The surface this binder covers is a stretch of strand, the loops beside it and one face of a helix. It belongs to a dual specificity phosphatase catalytic domain-containing protein from Adineta, and the binder is a nanobody.

Target sequence: MGQGMSEVASGVYVTSALVARQSKVLDEFGITHVISIQAKPINPFAHREYLLIPAKDHVSQDLLQFAGQCNDFIHSARLNQGKVLIHW

Starting binder: QVQLQESGGGLVQAGGSLRLSCAASRSNSYLYQVNWYRQPPGMQRELVATILNGGSALYADSVKGRFTISRDRARNTVYLQMNSLKPEDTGVYYCNAFVYDEDEGELDSYWGQGTQVTVSS

Co-folded model of the target and the binder:
Amino acid sequence: MGQGMSEVASGVYVTSALVARQSKVLDEFGITHVISIQAKPINPFAHREYLLIPAKDHVSQDLLQFAGQCNDFIHSARLNQGKVLIHW
Amino acid sequence: QVQLQESGGGLVQAGGSLRLSCAASRSNSYLYQVNWYRQPPGMQRELVATILNGGSALYADSVKGRFTISRDRARNTVYLQMNSLKPEDTGVYYCNAFVYDEDEGELDSYWGQGTQVTVSS
């Protein structure tokens, strides 16, 4: 309750930057891979794989250029039986 | 203050190869994630390749199988090996890195100044 985690596909979650900073929450959901979409990056937690995207959190045309790499990152995570969190 | 130094650009004939380098200048800095972008003439800058902290590489579809991104931790340097070059690969190539500053305990993003790659037919 109140965690702000939304599963948008099997093993793929969307949340806010504030929730993404809470290692305990990420542990509870078994998050192993993180896509972080922020102009200023947050410090990544050790023992998780991060894809950092240096973009503003509002929707823009420059986010489309990352779609292919995001998909590849998610696919790789699933091949390793991981779960992906996307935040902005 | 971290500075990124790009090198390896130049003029090459189609089918040829080039190797770009991106090195961090500061000794207590750690290249967490490195992205290569390119800007073709008259077009928007586009993402080409990314190397993640764990060593995994991600590529744009247009360069898969031809370009390889790799890392040398000892030299604090990332490379982009570009093979089977085509005229459409022409553009200014930029290194963008997320760098962890061990002295400050901060992760931040930096851009190089760019290096020109020109592929003639």
């Amino acid at each position: 309750m109140g965690q702000g985690m939304s599963e948008v596909a099997s093993g793929v979650y969307v949340t806010s930057a504030l929730v993404a900073r809470q290692s305990k929450v990420l542990d509870e959901f078994g998050i192993t891979h993180v896509i972080s979409i922020q102009a200023k990056p947050i410090n990544p937690f050790a023992h998780r794989e991060y894809l950092l995207i240096p973009a503003k959190d509002h929707v823009s045309q420059d986010l489309l250029q990352f779609a292919g790499q995001c998909n590849d990152f998610i696919h790789s995570a699933r091949l390793n039986q991981g779960k992906v969190l996307i935040h902005w | 203050q971290v500075q990124l130094q790009e090198s390896g650009g130049g003029l090459v004939q189609a089918g040829g190869s080039l190797r770009l380098s991106c090195a961090a200048s500061r000794s207590n800095s750690y290249l967490y994630q490195v992205n290569w972008y390119r800007q073709p003439p008259g077009m928007q800058r586009e993402l080409v390749a990314t190397i993640l902290n764990g060593g995994s590489a991600l590529y744009a579809d247009s360069v898969k199988g031809r370009f390889t991104i790799s890392r040398d931790r000892a030299r604090n340097t990332v490379y982009l090996q570009m093979n089977s070059l085509k005229p459409e690969d022409t553009g200014v190539y930029y290194c963008n890195a997320f760098v962890y500053d061990e002295d400050e305990g901060e992760l931040d993003s930096y851009w190089g100044q760019g290096t020109q790659v020109t592929v003639s037919s």

Every structure and binding effect here comes from computation, not measurement. Numbering is sequential along each chain, not by an antibody scheme. Residues are the binder's unless marked as the target's. Each candidate is made from and compared with the template, the best design so far.

In CDR2, G54 grazes target E49; in CDR3, G105 hydrogen-bonds through its backbone to target N43. S56 and E102 have no steady partner. Is G54S/S56T/E102Y/G105E expected to increase affinity?

Prediction: No; little change is expected. S54 hydrogen-bonds to target E49, but E105 loses the bond to target N43, perhaps cancelling the gain.

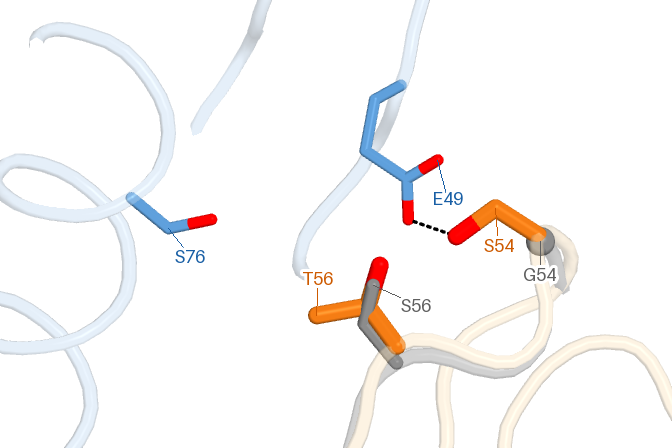
G54S/S56T near target E49 and S76, with old side chains gray, new ones orange and target residues blue. These views use one predicted model apiece and draw its polar contacts as dashes; the text follows the consensus of the predictions, so the two can differ.

In CDR1, Y32 rests on target P44 and L52, and Q33 hydrogen-bonds to that leucine's backbone. T50 bonds to target Q69, and N96 brushes target P54. Does Y32W/Q33Y/T50L/N96V enhance predicted binding?

Prediction: No, it reduces binding. Y33 keeps the backbone bond, but W32 finds no steady partner, L50 cannot bond to target Q69, and the pose shifts. Added bulk may be responsible.

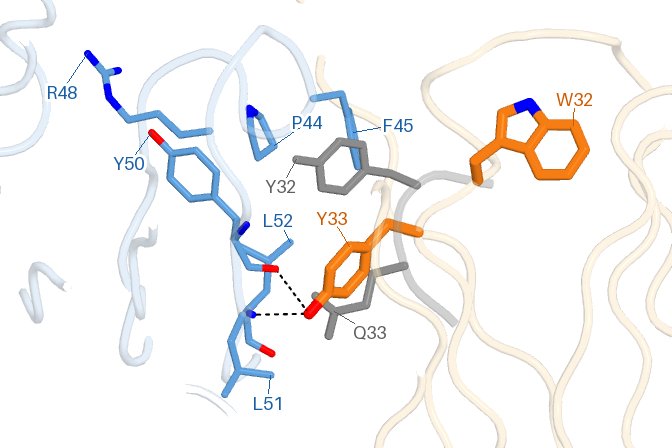
Q33Y/Y32W near target P44, F45 and L52.

L52 sits against target L51 and F73, while E106 skims target K40 and N43. Assume L52Y/E106D were introduced. Is binding predicted to drop?

Prediction: Yes, sharply, with no reliable pose. Tyrosine may be too large for this spot between strand and helix, though E106D could contribute.

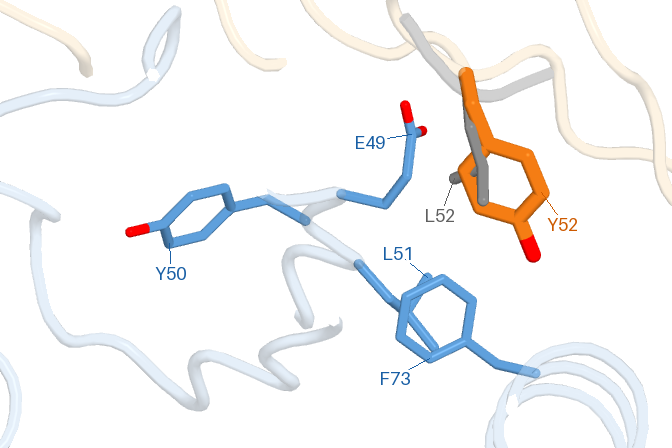
L52Y near target L51 and F73.

Besides the contacts of L52 and G54, F98 covers target P41, L52 and P54, and D108 forms a salt bridge with target K40. Should we expect L52R/G54Y/F98V/D108S to keep, gain or lose binding?

Prediction: Likely to lose a great deal. No dependable complex emerges; a charge against hydrophobic target L51 and F73 is one possible cause.

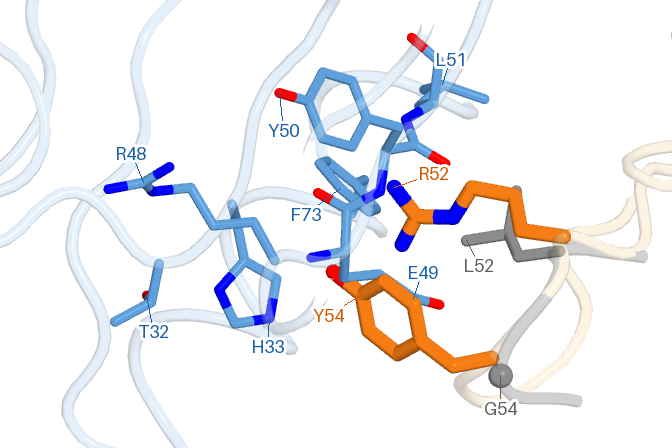
G54Y/L52R, overlaid on the template's pose, near target E49, L51 and F73.

Q33, T50 and G105 hydrogen-bond to target L52, Q69 and N43 respectively, and G54 lies by target E49. Is Q33V/T50N/G54N/G105Y a predicted upgrade or downgrade?

Prediction: A large downgrade, with no trustworthy pose. Valine cannot make glutamine's side-chain hydrogen bond, which may be part of the reason.

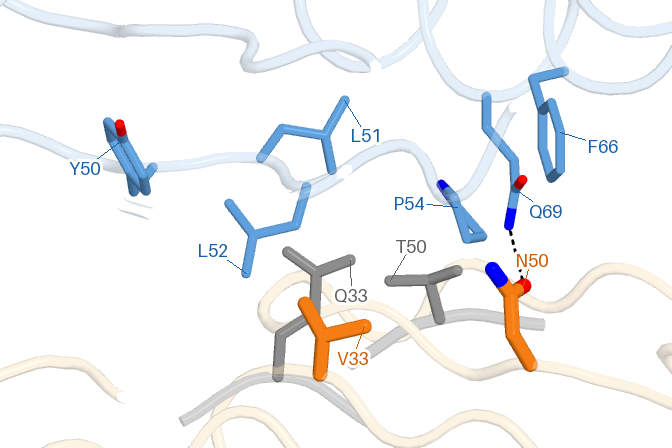
Q33V/T50N near target L52 and Q69.

L52 leans on target L51 and F73, G54 scarcely reaches target E49, and S56 and S109 lack steady partners. Is L52V/G54R/S56T/S109E expected to increase affinity?

Prediction: Yes, an increase is expected, and this becomes the template. V52 lies against target E49 and L51, R54 hydrogen-bonds to target H47's backbone and to E49, T56 also bonds to target E49, and E109 meets target P54. The network around this glutamate probably helps, though no replacement is isolated.

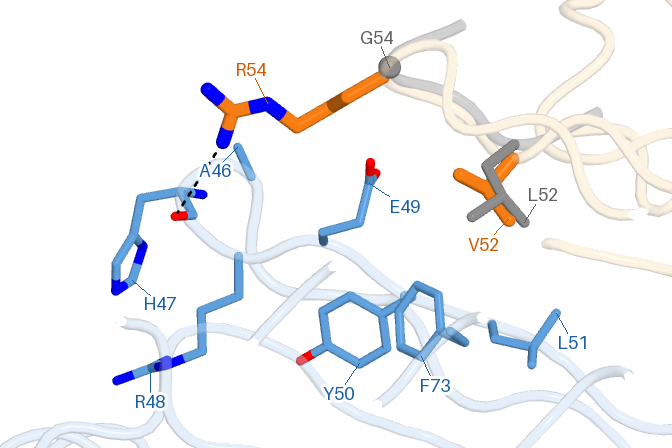
L52V/G54R near target H47, E49 and L51.

In this template, N53 only brushes target E49, and D108 target P41. Does N53Q/D108Y enhance predicted binding?

Prediction: No, binding is essentially unaltered. Neither new side chain finds a steady partner, suggesting that these positions are peripheral.

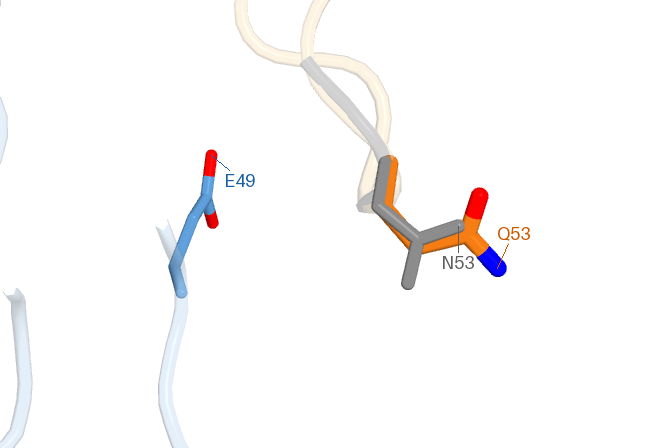
N53Q near target E49.

Y32 nestles against target P44, Y50 and L52, while R54 bonds to target H47 and E49. Assume Y32F/R54N were introduced. Is binding predicted to drop?

Prediction: No, it should stay about level. F32 adds target F45, while N54 holds target E49 but releases H47. Neither the tyrosine hydroxyl nor the arginine seems indispensable.

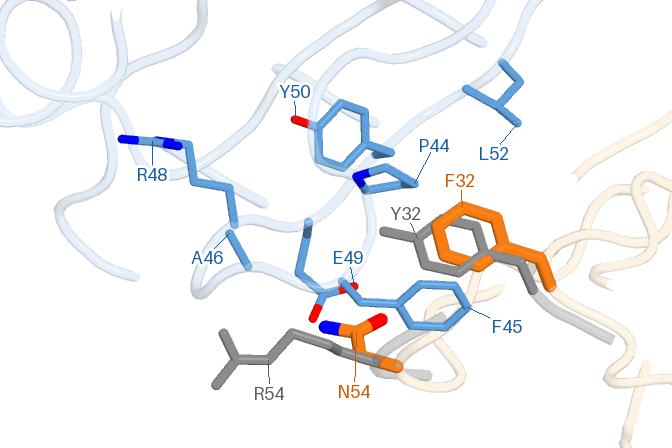
Y32F/R54N near target P44, F45 and E49.

V52 touches target E49 and L51, G55 grazes target E49, L58 spans target L51, Q69, D72 and F73, and E109 meets target P54. Should we expect V52P/G55N/L58V/E109R to keep, gain or lose binding?

Prediction: Likely to lose binding. R109 and R54 gain salt bridges to target D57 and E49, but P52 hardly contacts the strand, V58 covers less, and T56 loses its bond. Proline may distort CDR2.

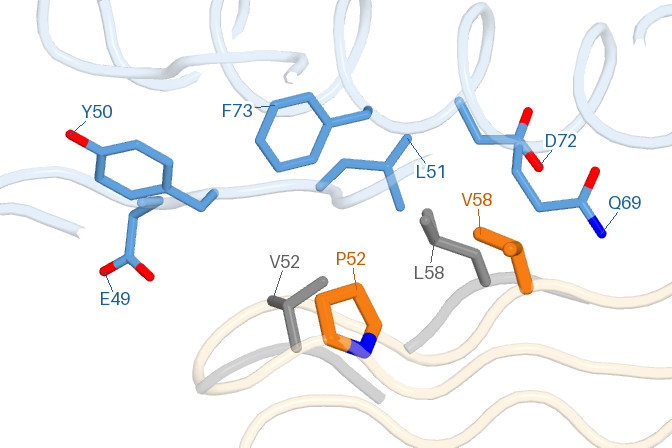
L58V/V52P near target E49, L51 and F73.

Q33 holds the backbone of target L52, while V52, N53 and R54 gather around target E49. Is Q33N/V52D/N53D/R54I a predicted upgrade or downgrade?

Prediction: A steep downgrade, without a credible pose. The aspartates might repel target E49, and the shorter N33 might fall short of the strand.

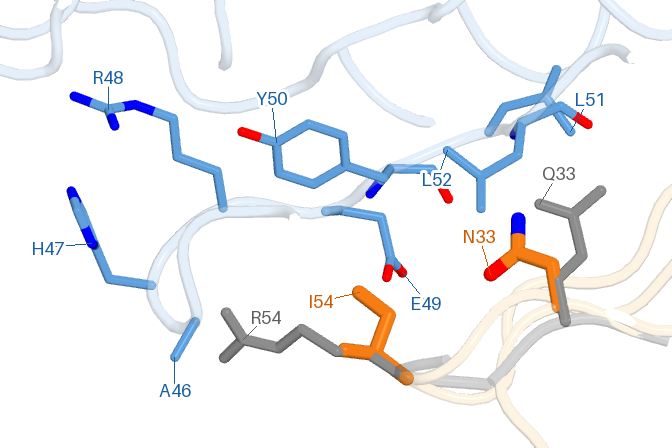
R54I/Q33N, overlaid on the template's pose, near target H47, E49 and L52.

Y32 lies on target P44, Y50 and L52, and L58 links target L51 to the helix. Is Y32F/L58V expected to increase affinity?

Prediction: No; little change is expected. F32 again picks up target F45, while V58 retains only target D72. Leucine's broad contact may be dispensable, or its loss offset.

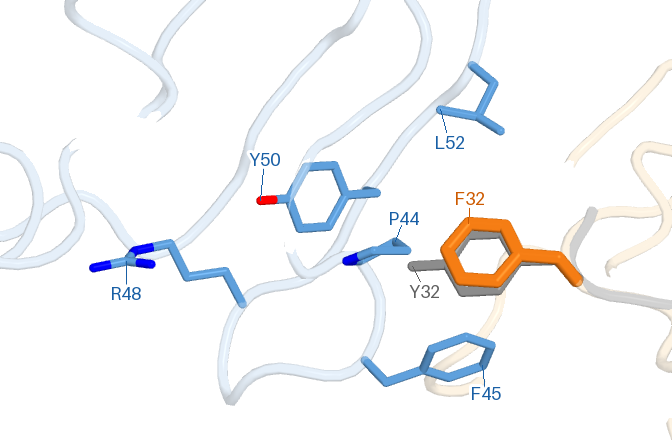
Y32F near target P44, F45, Y50 and L52.

F98 covers target P41, L52 and P54, and Y100 skims target N43. Does F98G/Y100F enhance predicted binding?

Prediction: No, binding is about the same. G98 gives up its contacts, but F100, Y30 and Y32 all reach target F45, which may compensate.

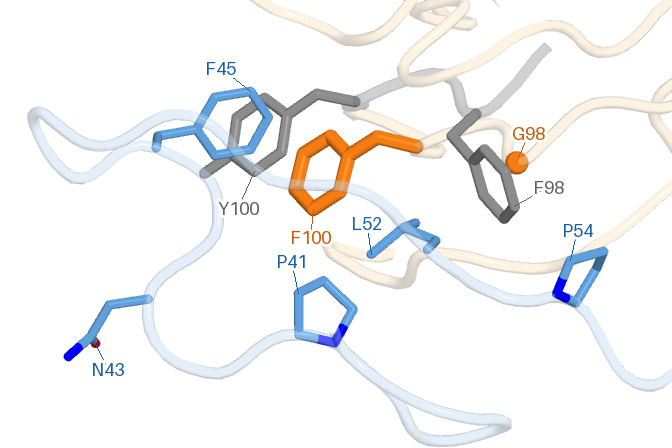
F98G/Y100F near target P41, F45, L52 and P54.

Q33 and F98 both touch target L52, the glutamine also bonding to its backbone. Assume Q33R/F98L were introduced. Is binding predicted to drop?

Prediction: Yes, heavily, and the pose is unresolved. Since a candidate with glycine at 98 holds level, suspicion falls on the long, charged R33.

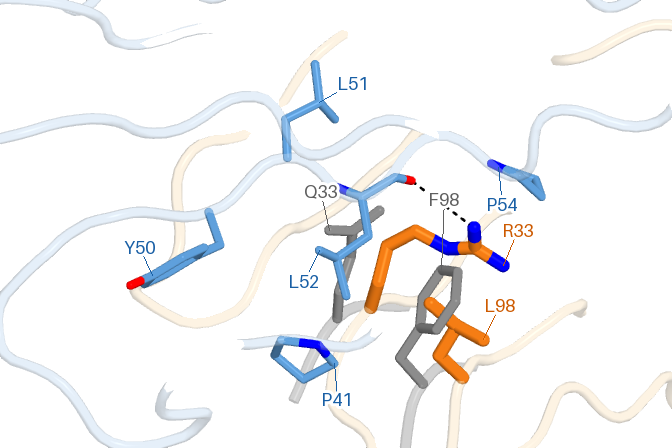
F98L/Q33R near target P41, L52 and P54.

Y32 contacts target P44, Y50 and L52, L58 contacts target L51 and the helix, and Y100 and G105 flank target N43. Should we expect Y32T/L58I/Y100W/G105L to keep, gain or lose binding?

Prediction: Likely to keep it. T32 and W100 meet target F45, I58 stays on the helix, and L105 has no steady partner. These positions appear fairly tolerant.

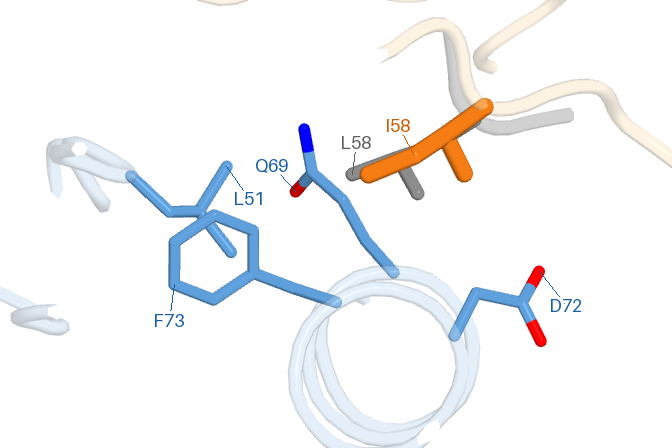
L58I near target L51, Q69, D72 and F73.

N35 brushes target Q69 and Y100 target N43, while L58 lies along the helix and F98 on target P41, L52 and P54. Is N35H/L58T/F98I/Y100F a predicted upgrade or downgrade?

Prediction: A downgrade. I98 preserves its contacts, H35 remains marginal, F100 has none, and T58 keeps only target D72. V58 does likewise in a candidate that holds level, so contacts leave this loss unexplained.

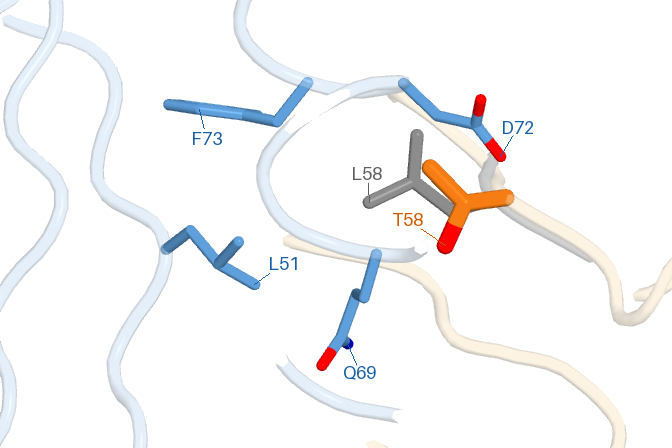
L58T near target L51, Q69, D72 and F73.

N53 and G55 graze target E49, L107 rests on target P41 and P44, and E109 on target P54. Is N53G/G55S/L107F/E109D expected to increase affinity?

Prediction: No; a decrease is expected. F107 spreads further over the target's loop and D109 pairs with target K56, but V52 and R54 let go of target E49. That loss may outweigh the gains.

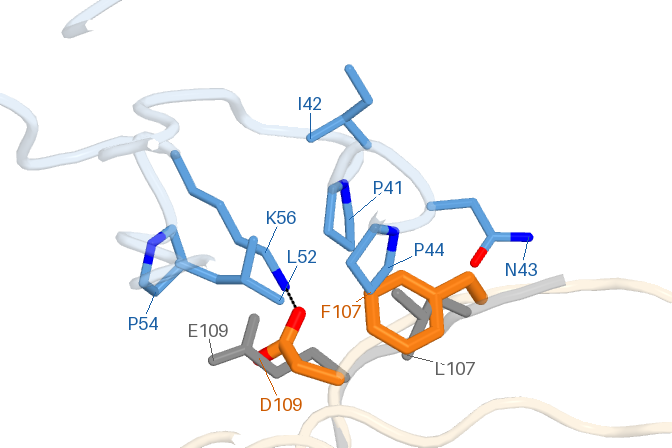
L107F/E109D near target P41, P44 and K56.

Y30 has no steady partner, and G105 makes its backbone bond to target N43. Does Y30R/G105T enhance predicted binding?

Prediction: Yes, it enhances binding and becomes the template. R30 has no steady partner either, and T105 keeps the same bond, so any benefit is probably indirect. Elsewhere, R54 gains a bond to target A46's backbone and settles against target H47.

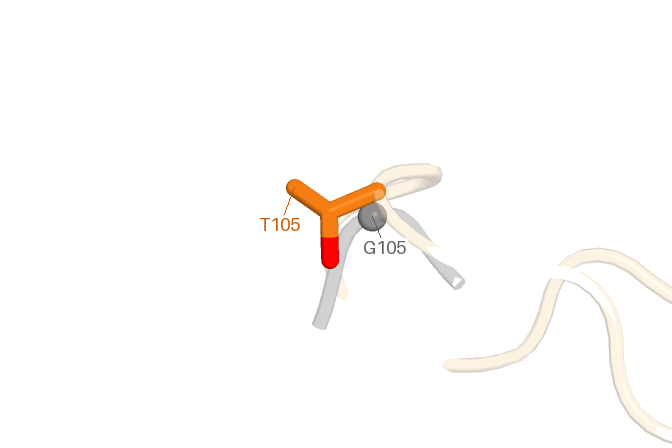
G105T, with no target residue close enough to be drawn.

T50 hydrogen-bonds to target Q69, and G55 skims target E49. Assume T50Q/G55N were introduced. Is binding predicted to drop?

Prediction: No, it should stay roughly level. Q50 and N55 make only glancing contact, and T56 loses its bond to target E49. Neither threonine's bond appears essential.

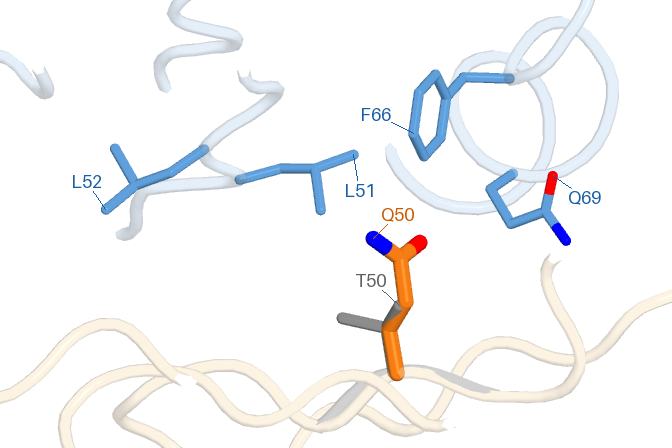
T50Q near target L51, L52, F66 and Q69.

V52 and T56 engage target E49, T105 bonds to target N43, and E109 lies on target P54 and now pairs with target K56. Should we expect V52L/T56S/T105G/E109S to keep, gain or lose binding?

Prediction: Likely to lose binding. L52 regains target F73 and S56 still bonds to target E49, but G105 and S109 lose their hold, pointing to CDR3 as the likelier cause.

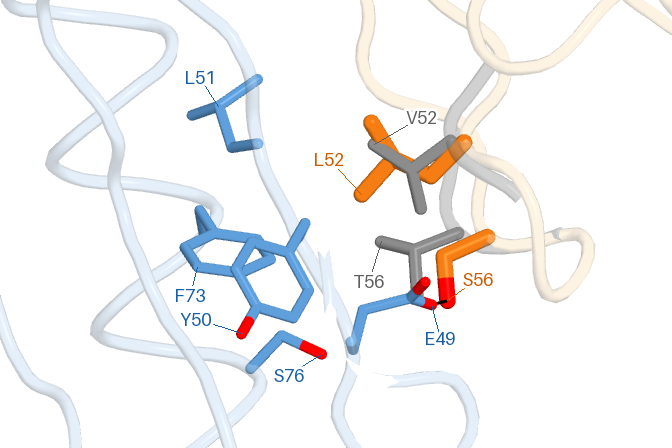
V52L/T56S near target E49, L51 and F73.

The best design therefore carries Y30R/L52V/G54R/S56T/G105T/S109E. Its modelled interface is confident, and it is predicted to bind far better than the start.

Final binder: QVQLQESGGGLVQAGGSLRLSCAASRSNSRLYQVNWYRQPPGMQRELVATIVNRGTALYADSVKGRFTISRDRARNTVYLQMNSLKPEDTGVYYCNAFVYDEDETELDEYWGQGTQVTVSS

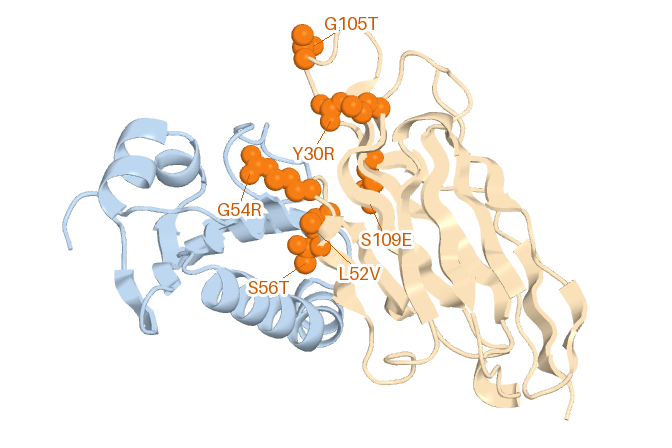
The final complex, target pale blue and binder pale orange, with side chains that differ from the start as orange spheres.

So what does this target want? Along its strand, the predictions favor glutamine at 33, bonded to the backbone of target L52; every candidate replacing it fares worse, though never with that replacement alone. They favor a modest aliphatic residue at 52 against target L51, and hydrogen-bonding residues, R54 and T56, around target A46, H47 and E49.

On the helix, they favor an aliphatic residue at 58, with K64 pairing with target D72. Y32, F98 and L107 cover the target's prolines, though 32 and 98 allow some variation. The preferred CDR3 has T105 bonded to target N43, and the acids E106 and E109 facing target K40 and K56.

The predictions discourage aromatic, charged or proline residues at 52, and replacements that loosen CDR2's overall grip on target E49, even when they add contacts elsewhere.